# Fitting a nanobody to GrpE

The surface this nanobody covers combines helices with neighbouring strands, where hydrophobic side chains lie among charged and polar ones. It belongs to the nucleotide exchange factor GrpE from Actinomycetes. All structures and binding effects here are computed, and none comes from an experiment.

Target sequence: MRSELAGLHEQAKFLNGVLDRLHAENERLRNAESQRSVQPALRELMKLADDWGGRGASLREQPDGDDLAKLCGEVVEDVLLVLERQGFERFHAEVGAEFDRQEQRAVGTLPTDDGALDGRIAQYRKPGFRADGRVVRFAEVVLHKVTPPPAP

Starting nanobody: EVQLVESGGGLVQPGGSLRLSCAASGVTFSTNTMGWFRQAPGKGREFVATHWIAWYGARTNYADSVKGRFTISRDNAGNSVYLQMNSLRAEDTAVYYCLFLEFDSDSDSDAVTYWGQGTQVTVSS

Predicted starting complex, target first:
């Protein structure tokens, strides 16, 4: 009788520990789901910053484009400020560095005959973003690929 | 879809100059890569120069064999790319191909590569 009650008490303690862990995990998942409802709009803001950044870069190549390029930069900064208030931090990829698959996505390759360049970053295309130390968008890069160019 | 038309090739004496042009049509994105590759008889296609417009500005890159002699440039609209070739040498003889690397506006798609038909450059005395 007493040993059966002690056994039930030990089972109850174990089950309560499992329930506490499940509640904590459930709360974590519910918080992540709430963030998922906002993330599509925040990702569209990242694309907006990319688009206006690209427009500004093109305008700086034009003889009378400086004023419009400055305006494009102000739009980009306004969008980045919104993203920053949501905890999103921009980060870059470095041309010539090794590819980092944890923070970067290779979107294409350029041929090279220099074996020392193989797999190194040839071009940096778009910034990445982090939130709370986690990558939410990879930086986009083009890699060097040691391959023969395509034959005609 | 993107289509590329090269022009400006021809026969030139050593030490001479040529200017290649490549016009792109069907371009919808402001950030892309244009460039030049060449293929000499009996060799593979080798890199010459690239120009790309990225969020942080325009960038250029050159093969070591052409640095200081060749200059890549782009028109203001970014729809054409040029290669000014100065101080030409016999080893510059090749078919020159225009490259266009198109980045899809969707972040999940890989870049698409387009090649021109090529223009012959012959450097001979």
């Amino acid at each position: 009788m007493r040993s059966e009650l002690a056994g039930l008490h030990e089972q109850a303690k174990f089950l309560n520990g499992v329930l506490d862990r499940l509640h904590a995990e459930n709360e974590r998942l519910r918080n992540a789901e709430s963030q998922r409802s906002v993330q599509p709009a925040l990702r569209e803001l990242m694309k907006l910053a990319d688009d206006w950044g690209g427009r500004g870069a093109s305008l700086r190549e034009q003889p009378d484009g400086d004023d419009l390029a400055k305006l494009c930069g102000e739009v980009v900064e306004d969008v980045l400020l919104v993203l920053e208030r949501q905890g999103f931090e921009r980060f870059h990829a470095e041309v010539g560095a090794e590819f980092d698959r944890q923070e970067q996505r290779a979107v294409g390759t350029l041929p090279t005959d220099d074996g020392a360049l193989d797999g190194r970053i040839a071009q940096y295309r778009k910034p990445g973003f982090r939130a709370d130390g986690r990558v939410v968008r990879f930086a986009e890069v083009v890699l060097h690929k040691v391959t023969p160019p395509p034959a005609p | 879809e993107v289509q590329l038309v090269e022009s400006g090739g021809g026969l030139v004496q050593p030490g001479g100059s040529l200017r290649l042009s490549c016009a792109a049509s069907g371009v919808t994105f402001s950030t892309n890569t244009m460039g030049w590759f060449r293929q000499a008889p009996g060799k593979g296609r080798e890199f010459v120069a690239t120009h790309w417009i990225a969020w942080y500005g325009a960038r250029t890159n050159y093969a070591d064999s052409v640095k200081g002699r060749f200059t890549i440039s782009r028109d203001n609209a970014g729809n054409s790319v040029y290669l000014q070739m100065n101080s030409l040498r016999a080893e510059d003889t090749a078919v020159y191909y225009c490259l266009f690397l198109e980045f899809d506006s969707d972040s999940d798609s890989d870049a698409v590569t387009y090649w021109g038909q090529g223009t012959q450059v012959t450097v001979s005395s």

Numbering runs sequentially along each chain and follows no antibody scheme. Mutations are always in the binder, whose variable loops are CDR1, CDR2 and CDR3. Each mutant is compared with the parent sequence, the best design so far, and only an improvement is carried forward.

## 1. p.Trp52Thr

Problem: Trp52 in CDR2 rests against target Gln123. Does p.Trp52Thr weaken predicted binding?

Solution: Yes, it does. The mutant cannot be placed reliably on the target, so its contacts are unknown. A small, polar threonine may be a poor substitute for a nonpolar packing surface.

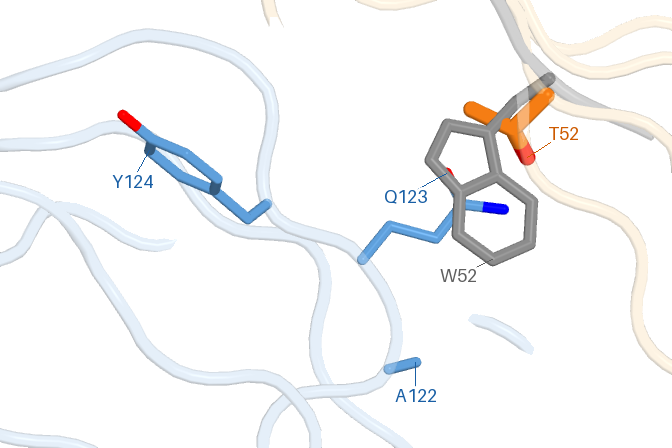
The p.Trp52Thr mutant is laid onto the parent's pose, with the old side chain gray, the new one orange and target Ala122, Gln123 and Tyr124 blue. Each close-up shows one of several predicted models, with close polar atoms joined by dashes; the text follows the consensus of the predictions, so the two can differ.

## 2. p.Leu101Phe and p.Asp110Leu

Problem: In CDR3, Leu101 touches target Val142, and Asp110 forms a salt bridge with target Arg105. Are p.Leu101Phe and p.Asp110Leu tolerated without loss of predicted affinity?

Solution: No, predicted affinity is lost, and no dependable arrangement emerges. The larger ring may crowd the target, and leucine cannot form a salt bridge, but the two effects cannot be separated.

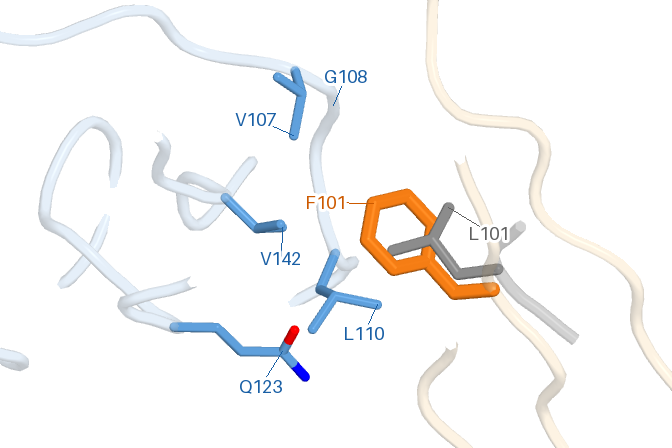
Mutation p.Leu101Phe is shown with target Val107, Leu110 and Val142.

## 3. p.Asp110Thr

Problem: Binder Asp110, the partner of target Arg105, now changes alone. Would the p.Asp110Thr mutant be expected to bind less well than the parent sequence?

Solution: No, about as well, so Asp110 stays. Threonine only grazes target Val107 and Gly108, and binder Ile53 loses contact with target Glu61. The salt bridge seems dispensable in this setting.

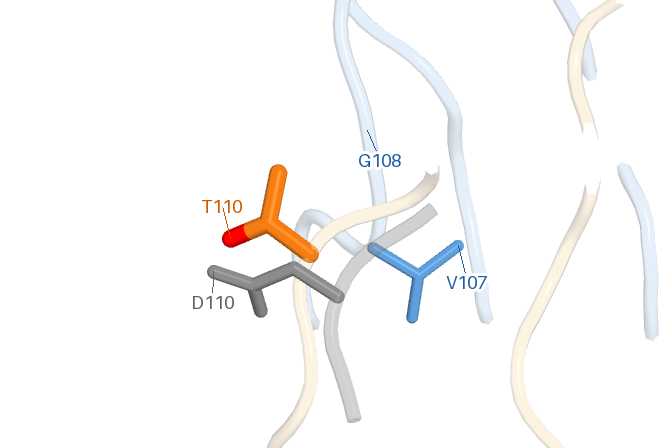
Mutation p.Asp110Thr appears beside target Val107 and Gly108, with the parent laid onto the mutant's pose.

## 4. p.Ser30Gln

Problem: Ser30 in CDR1 just reaches target Ser58. Will the target be bound less tightly after p.Ser30Gln?

Solution: No, about equally tightly in the prediction, and the mutation is not kept. Glutamine hydrogen-bonds to target Ser58, which may merely replace bonds that both groups make with water.

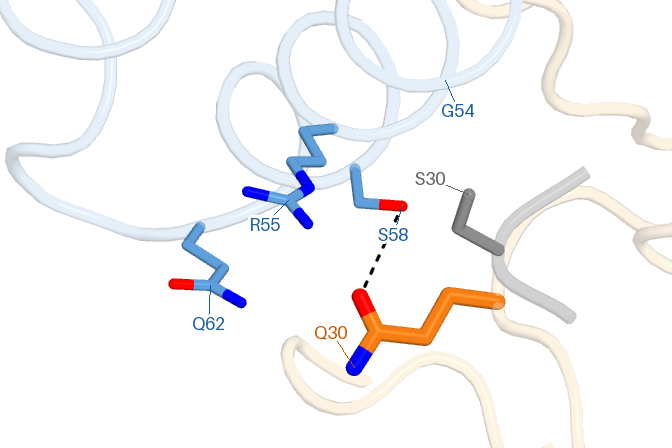
Mutation p.Ser30Gln is shown with target Gly54, Arg55, Ser58 and Gln62.

## 5. p.Thr33Ile and p.Asp104Leu

Problem: Thr33 in CDR1 lies against target Gln123 and hydrogen-bonds to it, while Asp104 in CDR3 brushes target Arg125. Briefly, what do p.Thr33Ile and p.Asp104Leu do to binding?

Solution: They are predicted to impair it, and the binder's placement becomes uncertain. Losing threonine's hydroxyl is a plausible cause, although either mutation could be responsible.

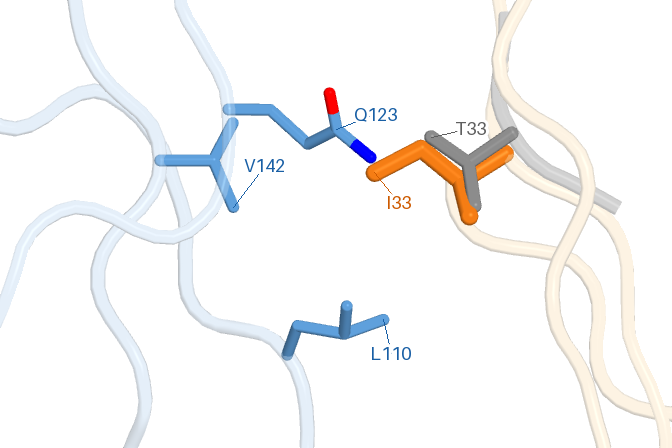
Mutation p.Thr33Ile is shown with target Leu110, Gln123 and Val142.

## 6. p.Ser30Tyr and p.Ser105Asp

Problem: Binder Ser30 grazes target Ser58, and Ser105 in CDR3 grazes target Lys126. Do p.Ser30Tyr and p.Ser105Asp weaken binding?

Solution: No, they greatly strengthen predicted binding, and both enter the parent sequence. Tyrosine lies against target Gly54 and Arg55. Aspartate forms a salt bridge with target Arg125, which binder Ala54 now touches too. Glycine leaves room on a helix for a flat ring, so packing and charge pairing may both contribute.

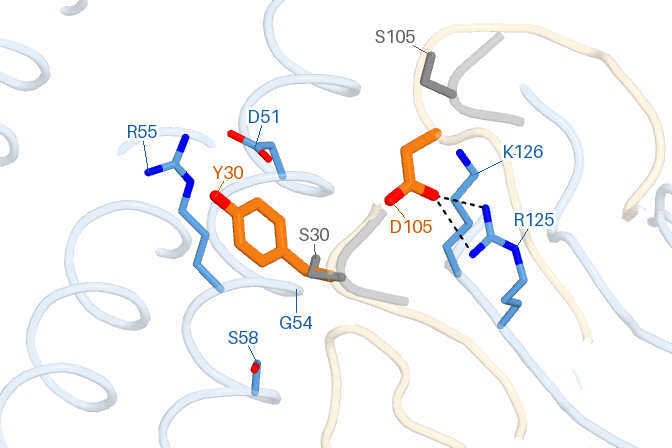
Mutations p.Ser30Tyr and p.Ser105Asp are shown with target Gly54, Arg55, Arg125 and Lys126.

## 7. p.Thr33Asn

Problem: Binder Thr33 offers target Gln123 both packing and a hydrogen bond. Is p.Thr33Asn tolerated without loss of affinity?

Solution: No, predicted affinity falls sharply, leaving no trustworthy model of the complex. Asparagine can also form hydrogen bonds, so threonine's compact, branched shape probably matters alongside its polarity.

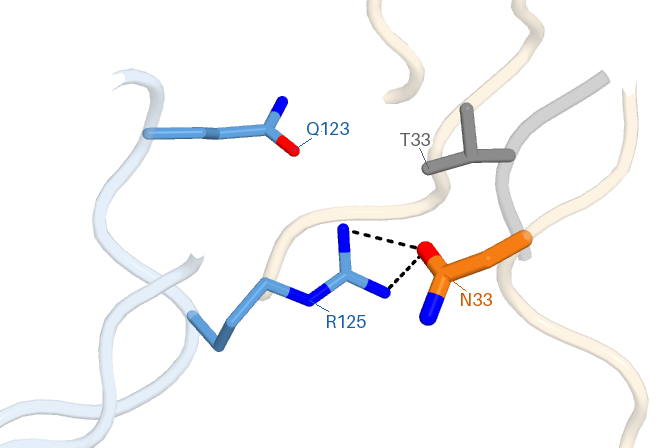
Mutation p.Thr33Asn is shown with target Gln123 and Arg125.

## 8. p.Ala58His

Problem: Ala58 in CDR2 sits against target Glu61. Would the p.Ala58His mutant bind less well than the parent sequence?

Solution: Yes, it is predicted to bind less well. Histidine hydrogen-bonds to target Glu61, but binder Tyr56 loses its hydrogen bond to the backbone of target Tyr124. The added bulk may shift the loop, costing more than the new bond returns.

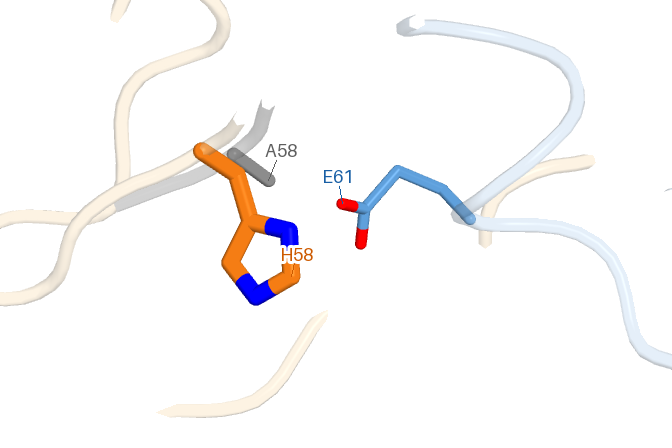
Mutation p.Ala58His is shown with target Glu61.

## 9. p.Asp108Gln

Problem: The backbone of Asp108 in CDR3 hydrogen-bonds to target Arg105. Will the target be bound less tightly after p.Asp108Gln?

Solution: Yes, less tightly, according to the prediction. The backbone bond survives, but binder Asp105 now lies near target Glu140. Repulsion between these acids could explain a loss that the mutated residue's own contacts do not.

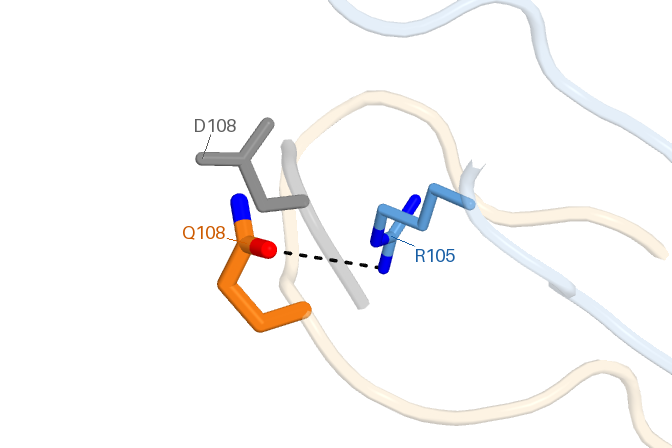
Mutation p.Asp108Gln is shown with target Arg105.

## 10. p.Tyr56Gln and p.Ala111Ser

Problem: Tyr56 in CDR2 leans on target Tyr124 and Arg125 and hydrogen-bonds to the former's backbone. Ala111 in CDR3 pairs backbone to backbone with target Val107. Briefly, how do p.Tyr56Gln and p.Ala111Ser affect binding?

Solution: They severely impair predicted binding. Glutamine only skims target Arg60 and His92. Binder Ala54 leaves target Arg125, while binder Ile53 reaches target Ser58. Serine keeps the backbone pairing and adds a hydrogen bond there, making the lost ring the likelier cause, though it is not tested alone.

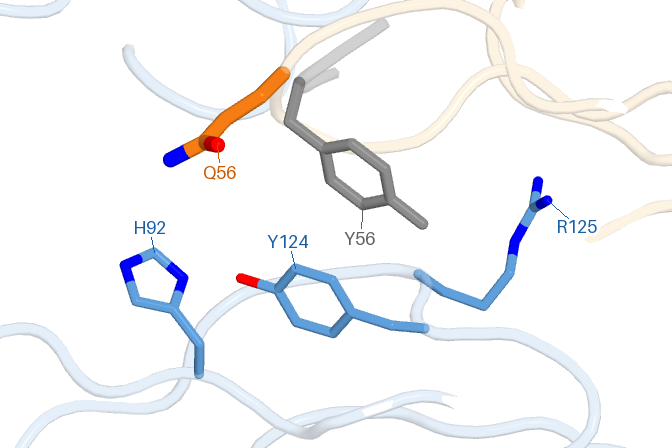
Mutation p.Tyr56Gln is shown with target His92, Tyr124 and Arg125.

## 11. p.Tyr30Met and p.Tyr56Phe

Problem: Binder Tyr30 covers target Gly54 and Arg55, while binder Tyr56 engages target Tyr124 and Arg125. Do p.Tyr30Met and p.Tyr56Phe weaken predicted binding?

Solution: Yes, they do. Methionine makes only glancing contact with target Arg55 and Ser58. Phenylalanine stays against target Tyr124 but loses the hydrogen bond and the contact with target Arg125. Either reduction in contact could account for the decline.

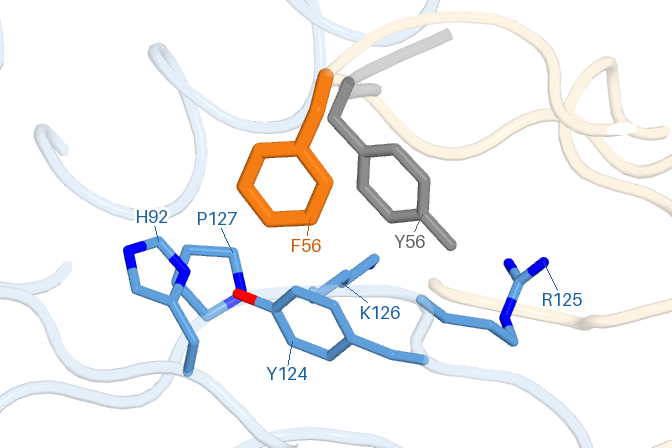
Mutation p.Tyr56Phe is shown with target Tyr124, Arg125 and Pro127.

## 12. p.Trp52Val and p.Asp106Lys

Problem: Binder Trp52 touches target Gln123, and Asp106 in CDR3 has no consistent partner on the target. Are p.Trp52Val and p.Asp106Lys tolerated without loss of affinity?

Solution: Yes, predicted affinity even improves, and both join the parent sequence. Valine still touches target Gln123, and lysine meets target Asp51, though near the like-charged target Arg55. Binder Tyr30 and Thr31 gain contact with target Ser58 and Gly54, respectively, while binder Asp105 loses its salt bridge. A closer fit to the helix may outweigh that loss, but neither mutation can claim the credit alone.

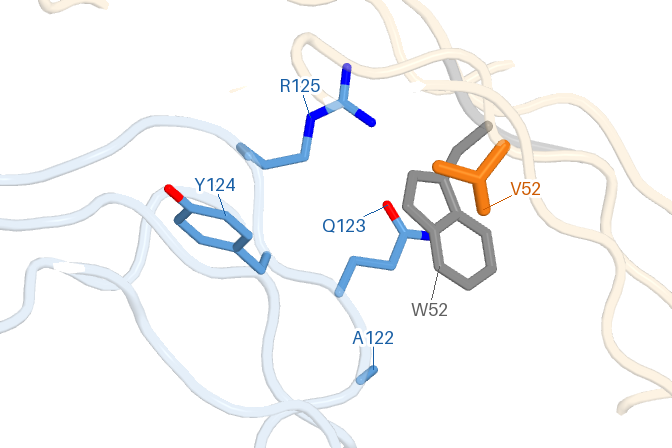
Mutation p.Trp52Val is shown with target Ala122, Gln123, Tyr124 and Arg125.

## 13. p.Asp110Gly

Problem: Binder Asp110 still pairs with target Arg105. Would the p.Asp110Gly mutant bind less well than the parent sequence?

Solution: Yes, far less well, as modelled. Glycine scarcely reaches target Val107. Binder Tyr30 and Lys106 lose target Ser58 and Asp51, respectively, although binder Asp105 regains its salt bridge and binder Arg45 meets target Pro149. Since threonine is tolerated in an earlier parent, added loop flexibility may matter more than the missing charge.

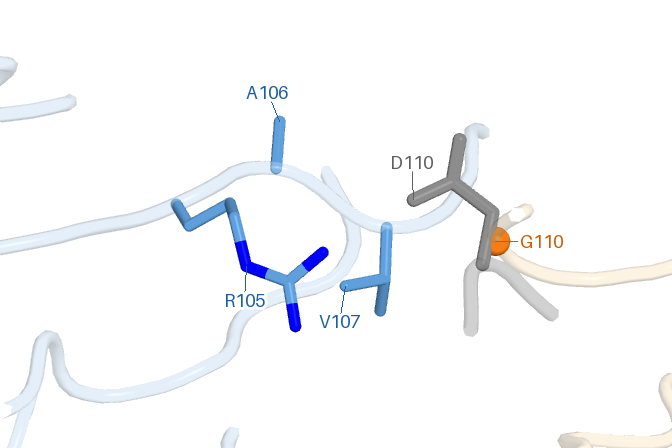
Mutation p.Asp110Gly is shown with target Arg105, Ala106 and Val107.

## 14. p.Thr33Pro

Problem: Binder Thr33 retains its packing and hydrogen bond with target Gln123. Will the target be bound less tightly after p.Thr33Pro?

Solution: Yes, much less tightly in the prediction, with no reliable docking arrangement. Proline lacks both a hydroxyl and a backbone amide hydrogen, so it may distort CDR1 as well as remove the bond.

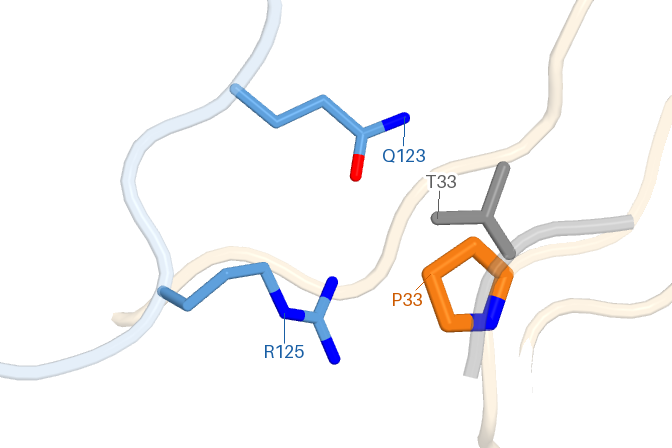
The p.Thr33Pro mutant is laid onto the parent's pose beside target Gln123 and Arg125.

## 15. p.Leu101Lys

Problem: Binder Leu101 nestles against target Leu110 and Val142. Briefly, what does p.Leu101Lys do to binding?

Solution: It greatly impairs computed binding, and the new contacts cannot be established. Burying a charge against this hydrophobic patch probably strips away water without supplying a compensating partner.

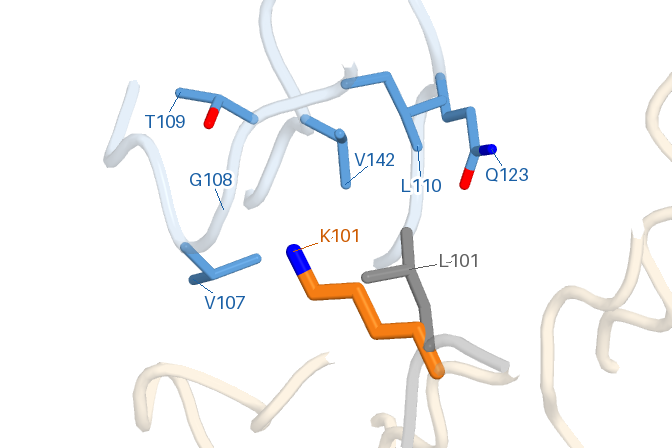
The p.Leu101Lys mutant is laid onto the parent's pose beside target Val107, Leu110 and Val142.

## 16. p.Tyr30Thr and p.Val52Leu

Problem: Binder Tyr30 spans target Gly54, Arg55 and Ser58, and binder Val52 touches target Gln123. Do p.Tyr30Thr and p.Val52Leu weaken predicted binding?

Solution: Yes, they do. Leucine preserves valine's contact, but threonine merely brushes the helix. Binder Thr31 loses a hydrogen bond to target Arg125, and binder Lys106 leaves target Asp51. New contacts from binder Trp55, Tyr56 and Asp104 around target Arg125 and Lys126 apparently cannot compensate. The missing ring is a plausible cause, though leucine may contribute.

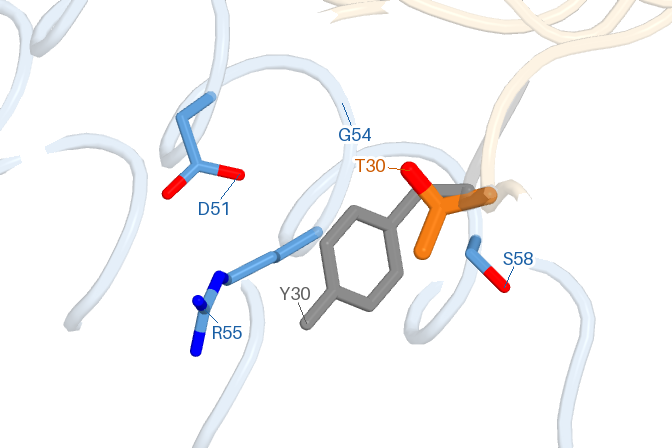
Mutation p.Tyr30Thr is shown with target Asp51, Gly54, Arg55 and Ser58.

## 17. p.Gly57Glu

Problem: Gly57 in CDR2 makes no lasting contact with the target. Is p.Gly57Glu tolerated without loss of affinity?

Solution: Yes, predicted affinity even improves, and the mutation is kept. Glutamate lies along target Gln123 and hydrogen-bonds to the backbone of target Tyr124. This hold on the strand seems to outweigh the contacts lost by binder Trp55 with target Val76 and Pro127, and by binder Phe103 with target Val107.

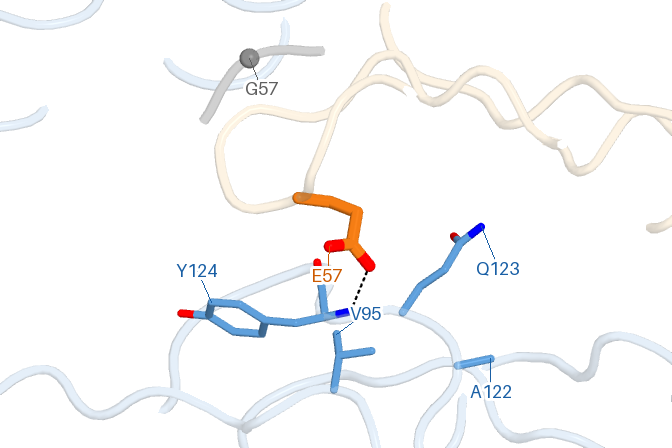
Mutation p.Gly57Glu appears beside target Gln123 and Tyr124, with the parent laid onto the mutant's pose.

## The resulting design

The best design carries p.Ser30Tyr, p.Trp52Val, p.Gly57Glu, p.Ser105Asp and p.Asp106Lys. Its interface is modelled with confidence, and it is predicted to bind far better than the starting nanobody.

Final sequence: EVQLVESGGGLVQPGGSLRLSCAASGVTFYTNTMGWFRQAPGKGREFVATHVIAWYEARTNYADSVKGRFTISRDNAGNSVYLQMNSLRAEDTAVYYCLFLEFDDKSDSDAVTYWGQGTQVTVSS

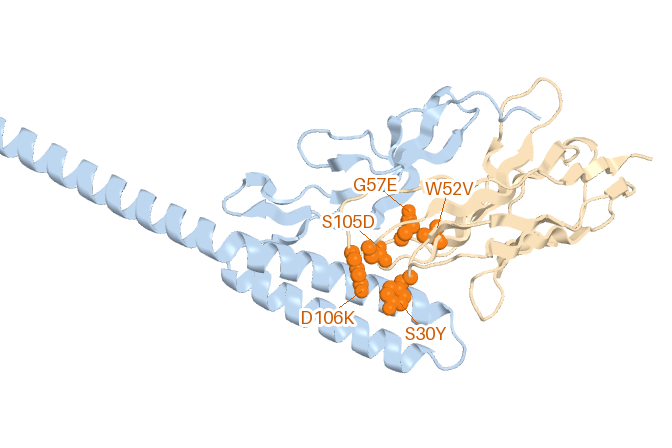
The whole final complex shows the target in pale blue and the binder in pale orange, with side chains that differ from the start as orange spheres.

## What GrpE wants from a binder

Along the strand containing target Gln123 and Tyr124, the predictions favor side chains that combine packing with hydrogen bonding: binder Thr33 and Glu57. Beside them they favor binder Tyr56, and against the helix at target Gly54 they favor binder Tyr30. The evidence for both tyrosines comes from paired mutations, as it does for binder Val52, Asp105 and Lys106.

The hydrophobic patch of target Leu110, Pro111 and Val142 suits nonpolar partners, supplied by binder Leu99, Leu101 and Phe103 and by framework Phe37 and Trp115. Nearby, binder Asp108, Asp110 and Ala111 hold the strand at target Arg105 and Val107, partly through their backbones.

In the binder, the predictions argue against replacing Thr33 or introducing lysine at 101, glycine at 110, histidine at 58 or glutamine at 108. An extra hydrogen bond does not by itself secure a predicted gain, so weigh each new contact against what changes around it.